Biochemist: The target is the copper chaperone CopZ from Sporomusa: MGPRYMIDNSKINFTLTVEGMTCEHCKNTVESKIIALYGVDSAVADLATKTLKVDFDPNCITLRDIMAAISEEGYSADL

The starting nanobody is: QVQLVETGGGLVQAGGSLRLSCATSGFTYGIYLMGWYRQAPGKERELVASISDYGRAIYADSVKGRFTISRDNAKNTISLEMNSLKPDDTAVYYCNIGDLFNGYYYNWGQGTQVTVSS

Co-folded model of the target and the binder:
């Protein structure tokens, strides 16, 4: 059992680049998938910038997990 | 796996300065969030300052304008410059690092004691 990460105690706001979001349906699919993950408080995609802004609890979920979930929907996430 | 060693604490009079240093054994691949925390006797550990690979440095309101966090990648160190110290700054100071991409979290070290006399 590893030690807990304690920086800020709440959540991290991070922005990912997401390739393949070309329409509102794409945006909604990505947002819905990511907001449903345990440890994610918000997920807001922007079609113009091809980004996803995620607020998440690093004690519950990692960026690797979030990126894997995006890949499951058929999109490509980059840091 | 990354080892953290805090140094630079000591006894200083109010209005004085100290520079804390956190030496690491090196960084692996990851997206890091790094911070300094402090804990006074009988109180919870609180965030003092943080710096990251992806954003601006963040400071607790109680230290804004007095403390500066910095990172030196060549030396694998994270530093906290503390100016205009007050007795209320008395605490054990800890550094911590988290890898947000891989989810690796580090054990808290022993910390370094800072005591500010009036």
């Amino acid at each position: 059992m590893g030690p807990r990460y304690m920086i800020d105690n709440s959540k991290i706001n991070f922005t990912l680049t997401v390739e393949g979001m070309t329409c509102e349906h794409c945006k909604n699919t990505v947002e819905s998938k990511i907001i449903a993950l345990y440890g994610v408080d918000s997920a807001v995609a922007d079609l113009a910038t091809k980004t996803l802004k995620v607020d998440f609890d690093p004690n519950c979920i990692t960026l690797r997990d979030i990126m894997a979930a995006i890949s499951e929907e058929g999109y490509s996430a980059d840091l | 796996q990354v080892q953290l060693v805090e140094t630079g604490g000591g006894l200083v009079q109010a209005g004085g300065s100290l520079r804390l240093s956190c030496a690491t054994s090196g960084f692996t691949y990851g997206i890091y969030l790094m911070g300094w925390y402090r804990q006074a006797p009988g109180k919870e550990r609180e965030l003092v300052a943080s710096i990251s690979d992806y954003g601006r440095a963040i400071y607790a309101d109680s230290v804004k304008g007095r403390f500066t966090i910095s990172r030196d990648n060549a030396k694998n160190t994270i530093s906290l410059e503390m100016n205009s110290l007050k007795p209320d700054d008395t605490a054990v100071y800890y550094c911590n690092i988290g890898d947000l991409f891989n989810g690796y979290y580090y054990n808290w070290g022993q910390g370094t004691q800072v005591t500010v006399s009036s």

Structural biologist: All structures and outcomes here are computed, not measured.

Biochemist: Numbering each chain sequentially, what do the binder mutations Y to K at position 54 and R to S at position 56 do?

Structural biologist: In CDR2, Y54 lies against target I12 and F14, while R56 has no steady partner. The variant is computed to be unfavorable, with no reliable placement. Lysine probably suits that hydrophobic patch poorly.

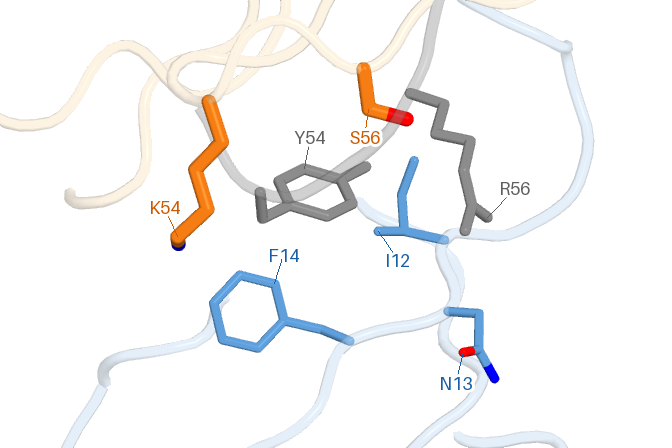
Mutations to K54 and S56 overlaid on the earlier pose, with old side chains gray, new ones orange and target I12, N13 and F14 blue. These views use one predicted model apiece and draw its polar contacts as dashes; the text counts only contacts that most of the models share.

Biochemist: And I to L at position 97 with L to R at position 100?

Structural biologist: In CDR3, I97 makes no lasting contact; L100 touches target I12 and L63, sharing a backbone hydrogen bond with L63. The predicted loss is large, and no dependable pose emerges. Burying a charge may be responsible.

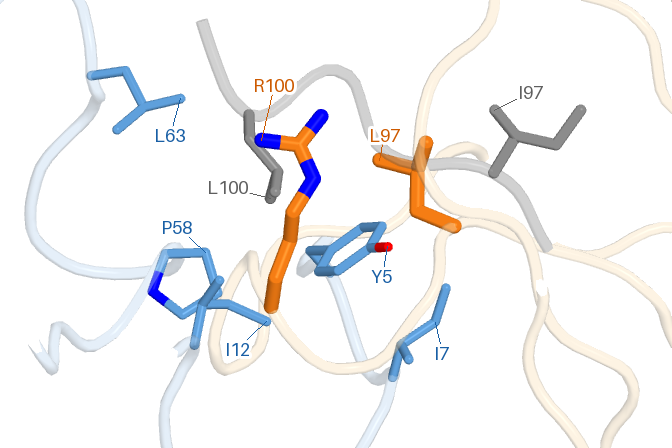
Mutations to L97 and R100 overlaid on the earlier pose, near target I12 and L63.

Biochemist: What about R to S at position 56 with Y to L at position 105?

Structural biologist: R56 has no partner, while Y105 in CDR3 contacts target R4, Y5 and P58, hydrogen bonding to the P58 backbone. This is a predicted gain, and both mutations carry forward. S56 stays free, and L105 meets target M6, perhaps a better hydrophobic match, though either mutation could contribute.

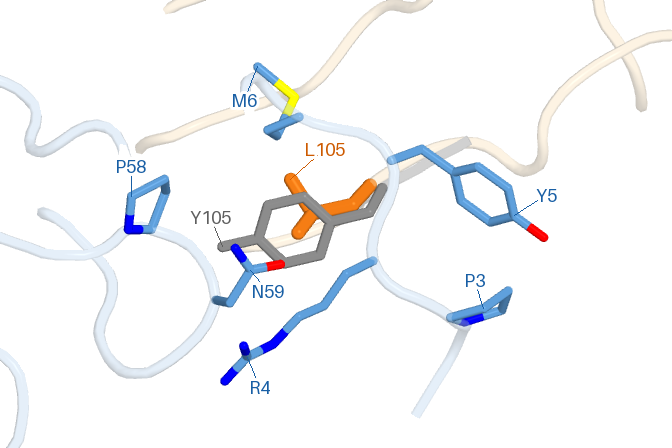
Mutation to L105 beside target Y5, M6 and P58.

Biochemist: How about I to N at position 58 with F to L at position 101?

Structural biologist: I58 in CDR2 lacks steady contacts. F101 in CDR3 touches target L63, R64, M67 and L79, pairing backbones with R64. The variant is predicted to be tolerated, without improvement, and is not kept. L101 loses M67 but retains the rest and adds a backbone hydrogen bond to target T62, which may compensate.

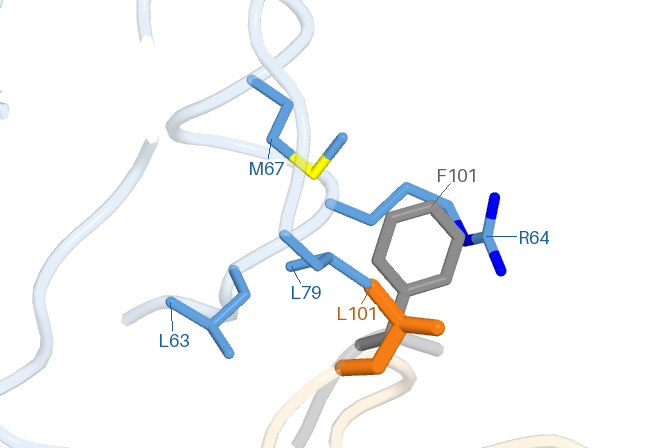
Mutation to L101 among target L63, R64, M67 and L79.

Biochemist: Take N to D at position 96, I to L at position 97 and N to Q at position 102.

Structural biologist: In CDR3, N96 grazes target Y5 and M6, I97 grazes M6, and N102 hydrogen bonds to target R64. The combination is computed to be unfavorable. Q102 keeps that bond, but the binder shifts, separating Y54 from target I12 and L105 from M6. That may outweigh new contacts elsewhere.

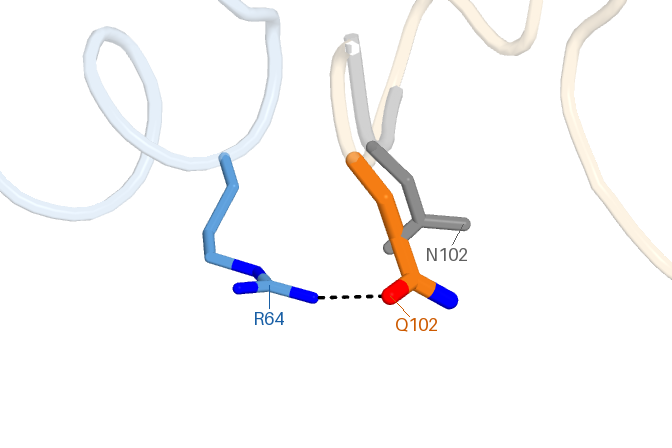
Mutation to Q102 beside target R64.

Biochemist: And I to N at position 58 alone?

Structural biologist: I58 has no regular partner. The result is a predicted loss. N58 has none either, and contacts are only gained elsewhere, so they don't explain it.

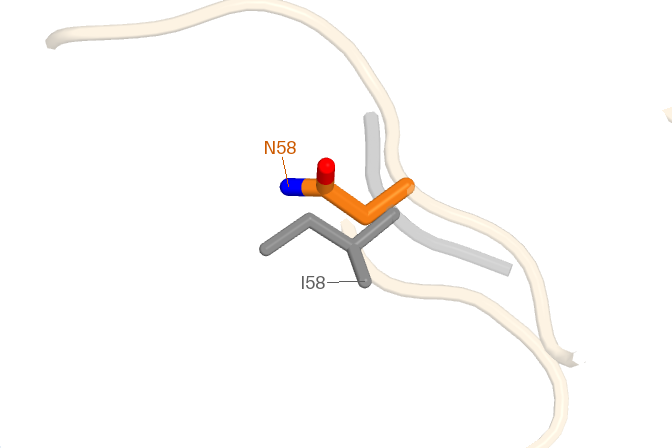
Mutation to N58, with no target residue nearby.

Biochemist: What of I to A at position 31 with G to R at position 98?

Structural biologist: I31 in CDR1 touches target F14, L63 and L79; G98 in CDR3 brushes target M6. The pair is predicted to be damaging. In a shifted pose, R98 reaches target I7, P58 and N59, but A31 retains only F14. Lost hydrophobic packing may be the cost.

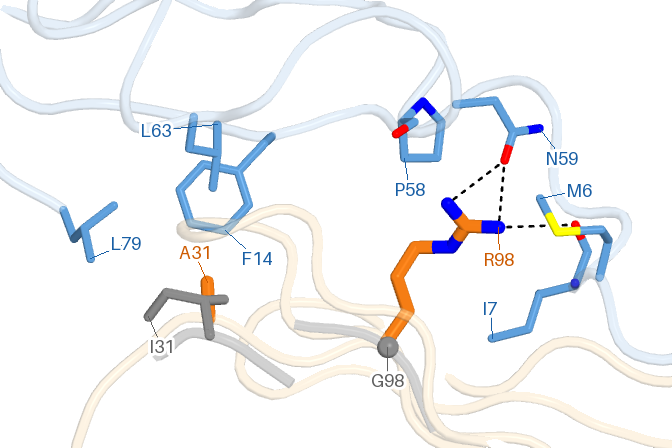
Mutations to A31 and R98, with target F14, P58, N59, L63 and L79.

Biochemist: And D to N at position 53?

Structural biologist: D53 in CDR2 has no consistent contact. The mutation is computed to be strongly unfavorable, leaving the placement uncertain. The contacts offer no explanation.

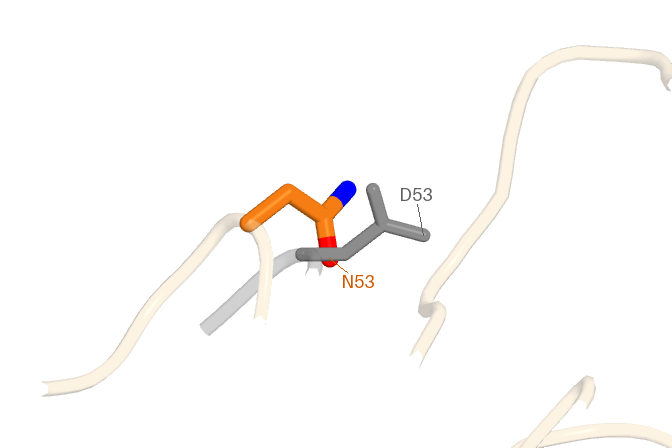
Mutation to N53, with no target residue close enough to show.

Biochemist: What about F to L at position 101 with N to G at position 102?

Structural biologist: F101 rests on target L63, R64, M67 and L79, and N102 hydrogen bonds to R64. A large loss is predicted. L101 gives up M67, while G102 only skims target T62 and R64. Glycine removes the hydrogen bond and may loosen the loop.

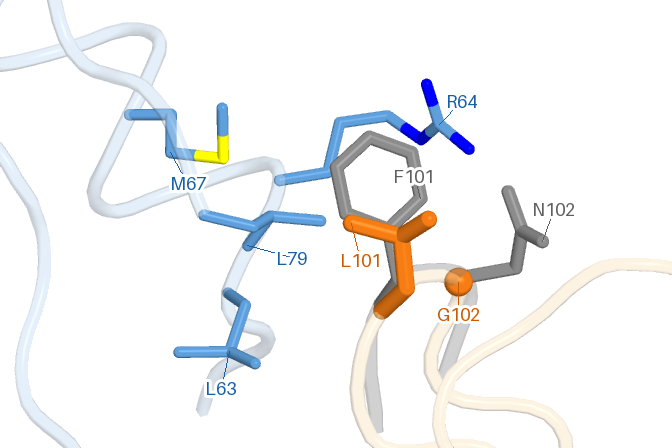
Mutations to L101 and G102 near target R64 and M67.

Biochemist: And F to L at position 101 by itself?

Structural biologist: F101 starts with those same four partners. Leucine is predicted to be neutral and is not adopted. It keeps the backbone bond and every partner but M67, which implicates glycine in the previous loss.

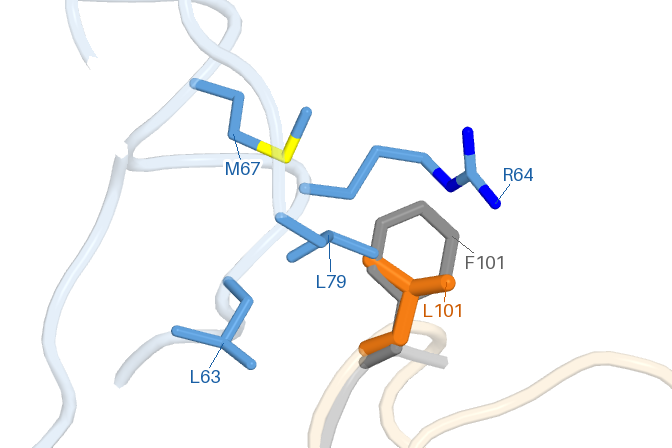
Mutation to L101 facing target L63, R64, M67 and L79.

Biochemist: Consider S to T at position 52, D to N at position 53 and Y to Q at position 54.

Structural biologist: Of these, only Y54 engages the target, at I12 and F14. The variant is computed to be favorable and becomes the best design so far. The pose shifts, all three new residues touch F14, and Q54 contacts target T15, hydrogen bonding to its backbone. Since N53 alone fares badly, its effect apparently depends on its neighbors.

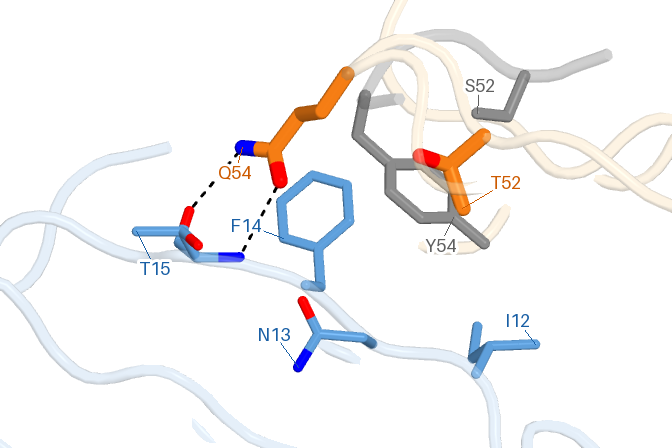
Mutations to T52 and Q54 along target I12, N13, F14 and T15.

Biochemist: How do I to R at position 31 and I to W at position 58 fare?

Structural biologist: I31 now touches target F14 and L79, and I58 touches target S10 and I12. Together they bring a predicted loss. The binder moves, R31 keeps only L79, and W58 merely grazes target N9. Both sites seem to prefer compact hydrophobic residues.

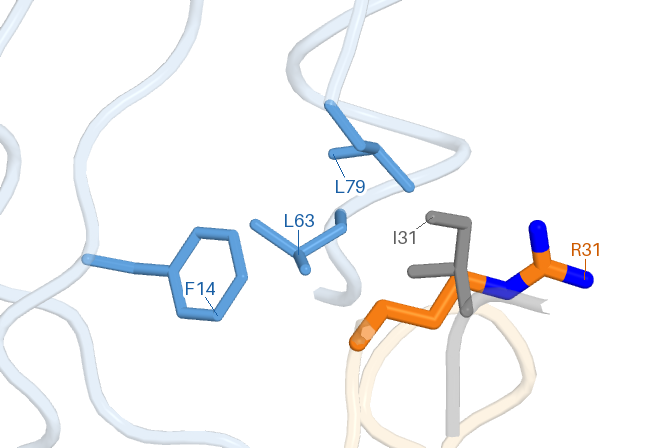
Mutation to R31 near target F14, L63 and L79.

Biochemist: And N to F at position 53?

Structural biologist: N53 leans on target F14. The swap is predicted to be damaging. F53 finds no stable partner, and binder L100 also loses F14, so the ring may not fit.

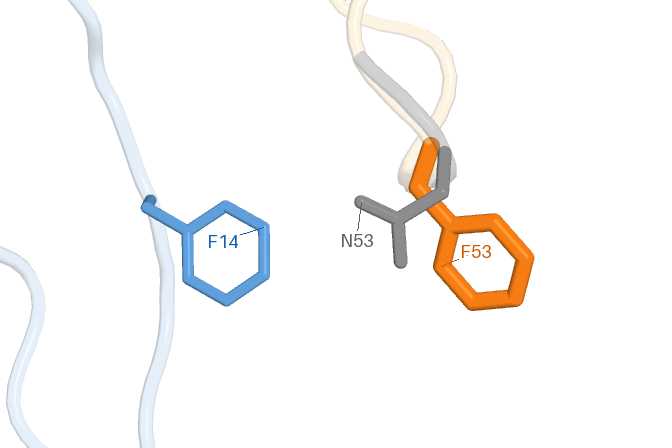
Mutation to F53, shown with target F14.

Biochemist: What about L to F at position 33 with G to P at position 98?

Structural biologist: L33 in CDR1 contacts target Y5 and I12; G98 brushes Y5. This is computed to be very unfavorable. F33 meets target I7 and I12, and P98 meets Y5, but binder Q54 loses its packing against target T15. Added bulk or rigidity may displace neighboring loops.

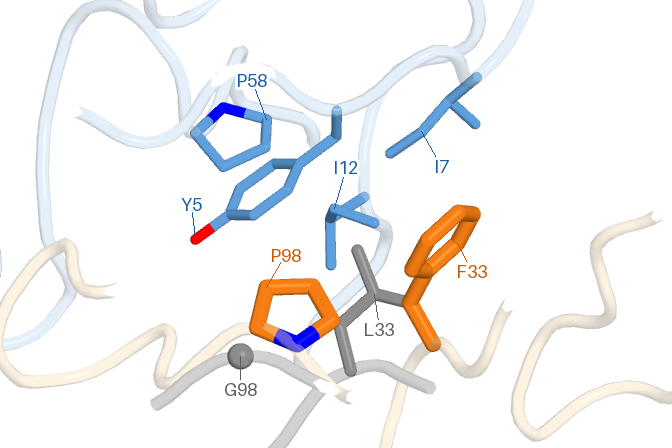
Mutations to F33 and P98 near target Y5, I7 and I12.

Biochemist: Take Q to I at position 54, S to F at position 56 and L to F at position 100.

Structural biologist: Q54 engages target F14 and T15, S56 grazes target N13, and L100 contacts target I12, F14 and L63. The predicted loss is large, with no trustworthy pose. Isoleucine cannot make glutamine's side-chain hydrogen bond, and the rings may crowd the interface.

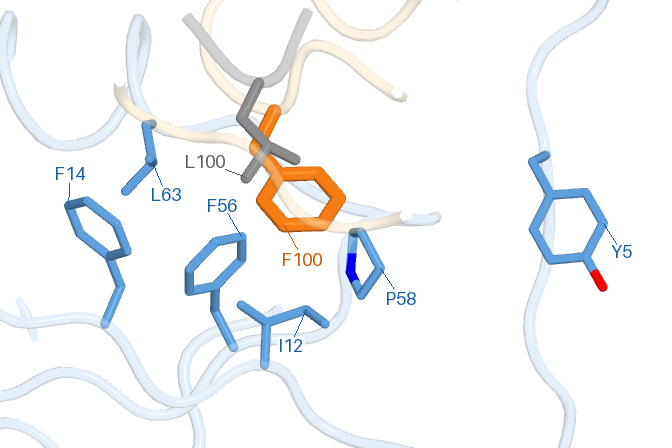
Mutation to F100 among target I12, F14 and L63.

Biochemist: And L to F at position 33, L to S at position 100 and F to E at position 101?

Structural biologist: L33 touches target Y5 and I12, while L100 and F101 cover target I12, F14, L63, R64, M67 and L79. The set is predicted to be severely damaging. No reliable complex emerges, plausibly because polar side chains now face a largely hydrophobic surface.

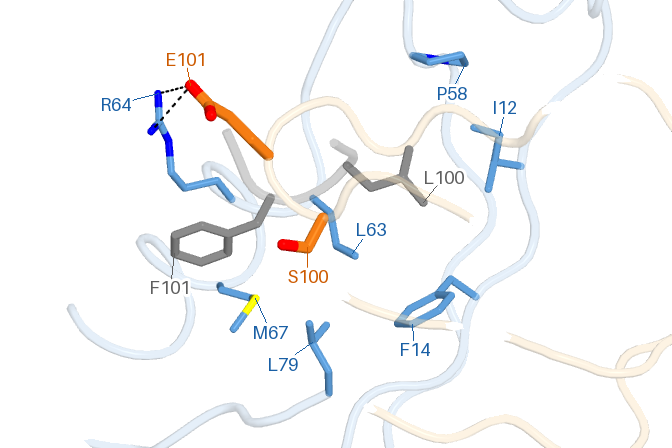
Mutations to S100 and E101 near target I12, L63, M67 and L79.

Biochemist: What does G to R at position 98 do alone?

Structural biologist: G98 only skims target Y5. Arginine is predicted to be advantageous and is kept. It lies against target P58 and hydrogen bonds to that residue's backbone and to target N59, probably adding a polar anchor. This hints that A31 caused the earlier pair's loss, although CDR2 has also changed since.

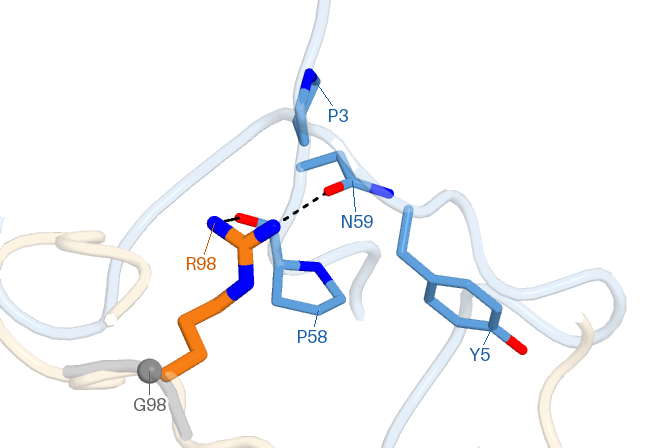
Mutation to R98 beside target Y5, P58 and N59.

Biochemist: How about Q to L at position 54 with L to G at position 100?

Structural biologist: Q54 contacts target F14 and T15, and L100 contacts target I12 and L63. The predicted loss is large, and the pose is unresolved. Removing both a hydrogen-bonding amide and a hydrophobic anchor is the likely cause.

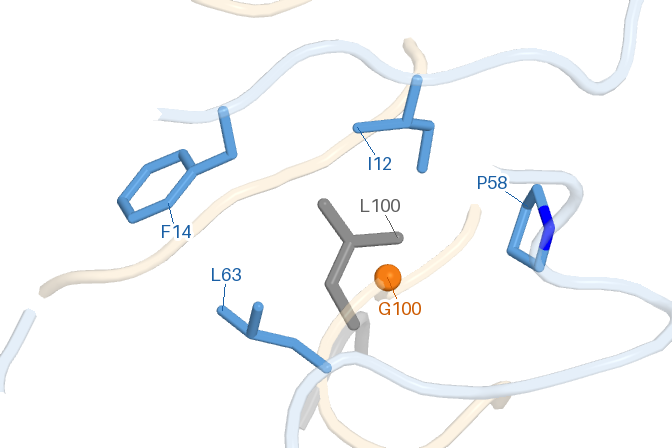
Mutation to G100 near target I12, F14 and L63.

Biochemist: And T to Q at position 52, Y to N at position 59 and G to Y at position 103?

Structural biologist: T52 touches target F14, Y59 in CDR2 has no steady partner, and G103 in CDR3 brushes target T62. The variant is computed to be highly unfavorable. Q52 hydrogen bonds to the target backbone at N13, and Y103 at C60 and I61. However, binder F101 loses target M67 and its backbone bond to R64, suggesting the new contacts displace more useful ones.

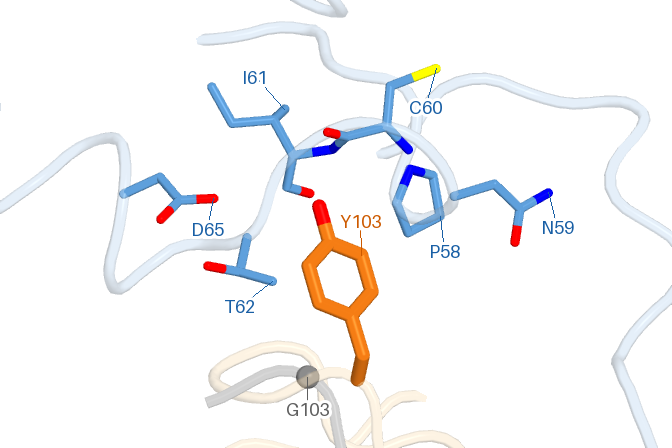
Mutation to Y103 beside target C60, I61 and T62.

Biochemist: Which design is best overall?

Structural biologist: The one carrying T52, N53, Q54, S56, R98 and L105, a large predicted gain over the start with a confidently modelled interface: QVQLVETGGGLVQAGGSLRLSCATSGFTYGIYLMGWYRQAPGKERELVASITNQGSAIYADSVKGRFTISRDNAKNTISLEMNSLKPDDTAVYYCNIRDLFNGYLYNWGQGTQVTVSS

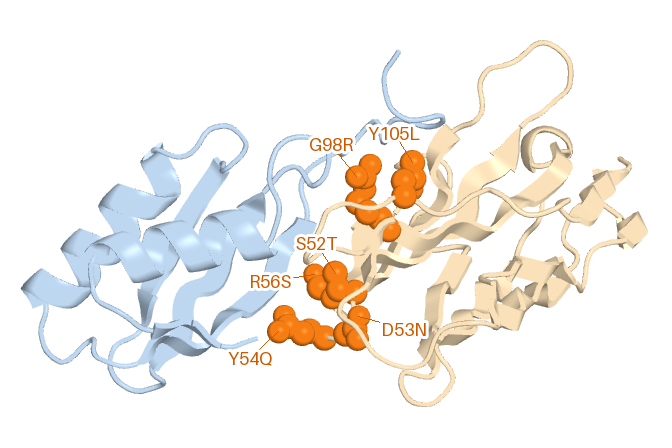
The final complex, with target pale blue, binder pale orange and mutated side chains as orange spheres.

Biochemist: So what does this target want from a binder?

Structural biologist: The predictions favor a hydrophobic center: binder I31 on target F14, L63 and L79, L33 and L100 on target I12, and framework Y37 on target I7. Binder L100 and F101 pair backbones with target L63 and R64, and leucine is tolerated at 101.

Around that center, they favor binder T52 against F14, Q54 hydrogen bonding to target T15, and R98 reaching target P58 and N59. They disfavor alanine or arginine at 31, phenylalanine at 33 or 53, replacing L100, a negative charge at 101 and glycine at 102, though most of those warnings come from combined mutations.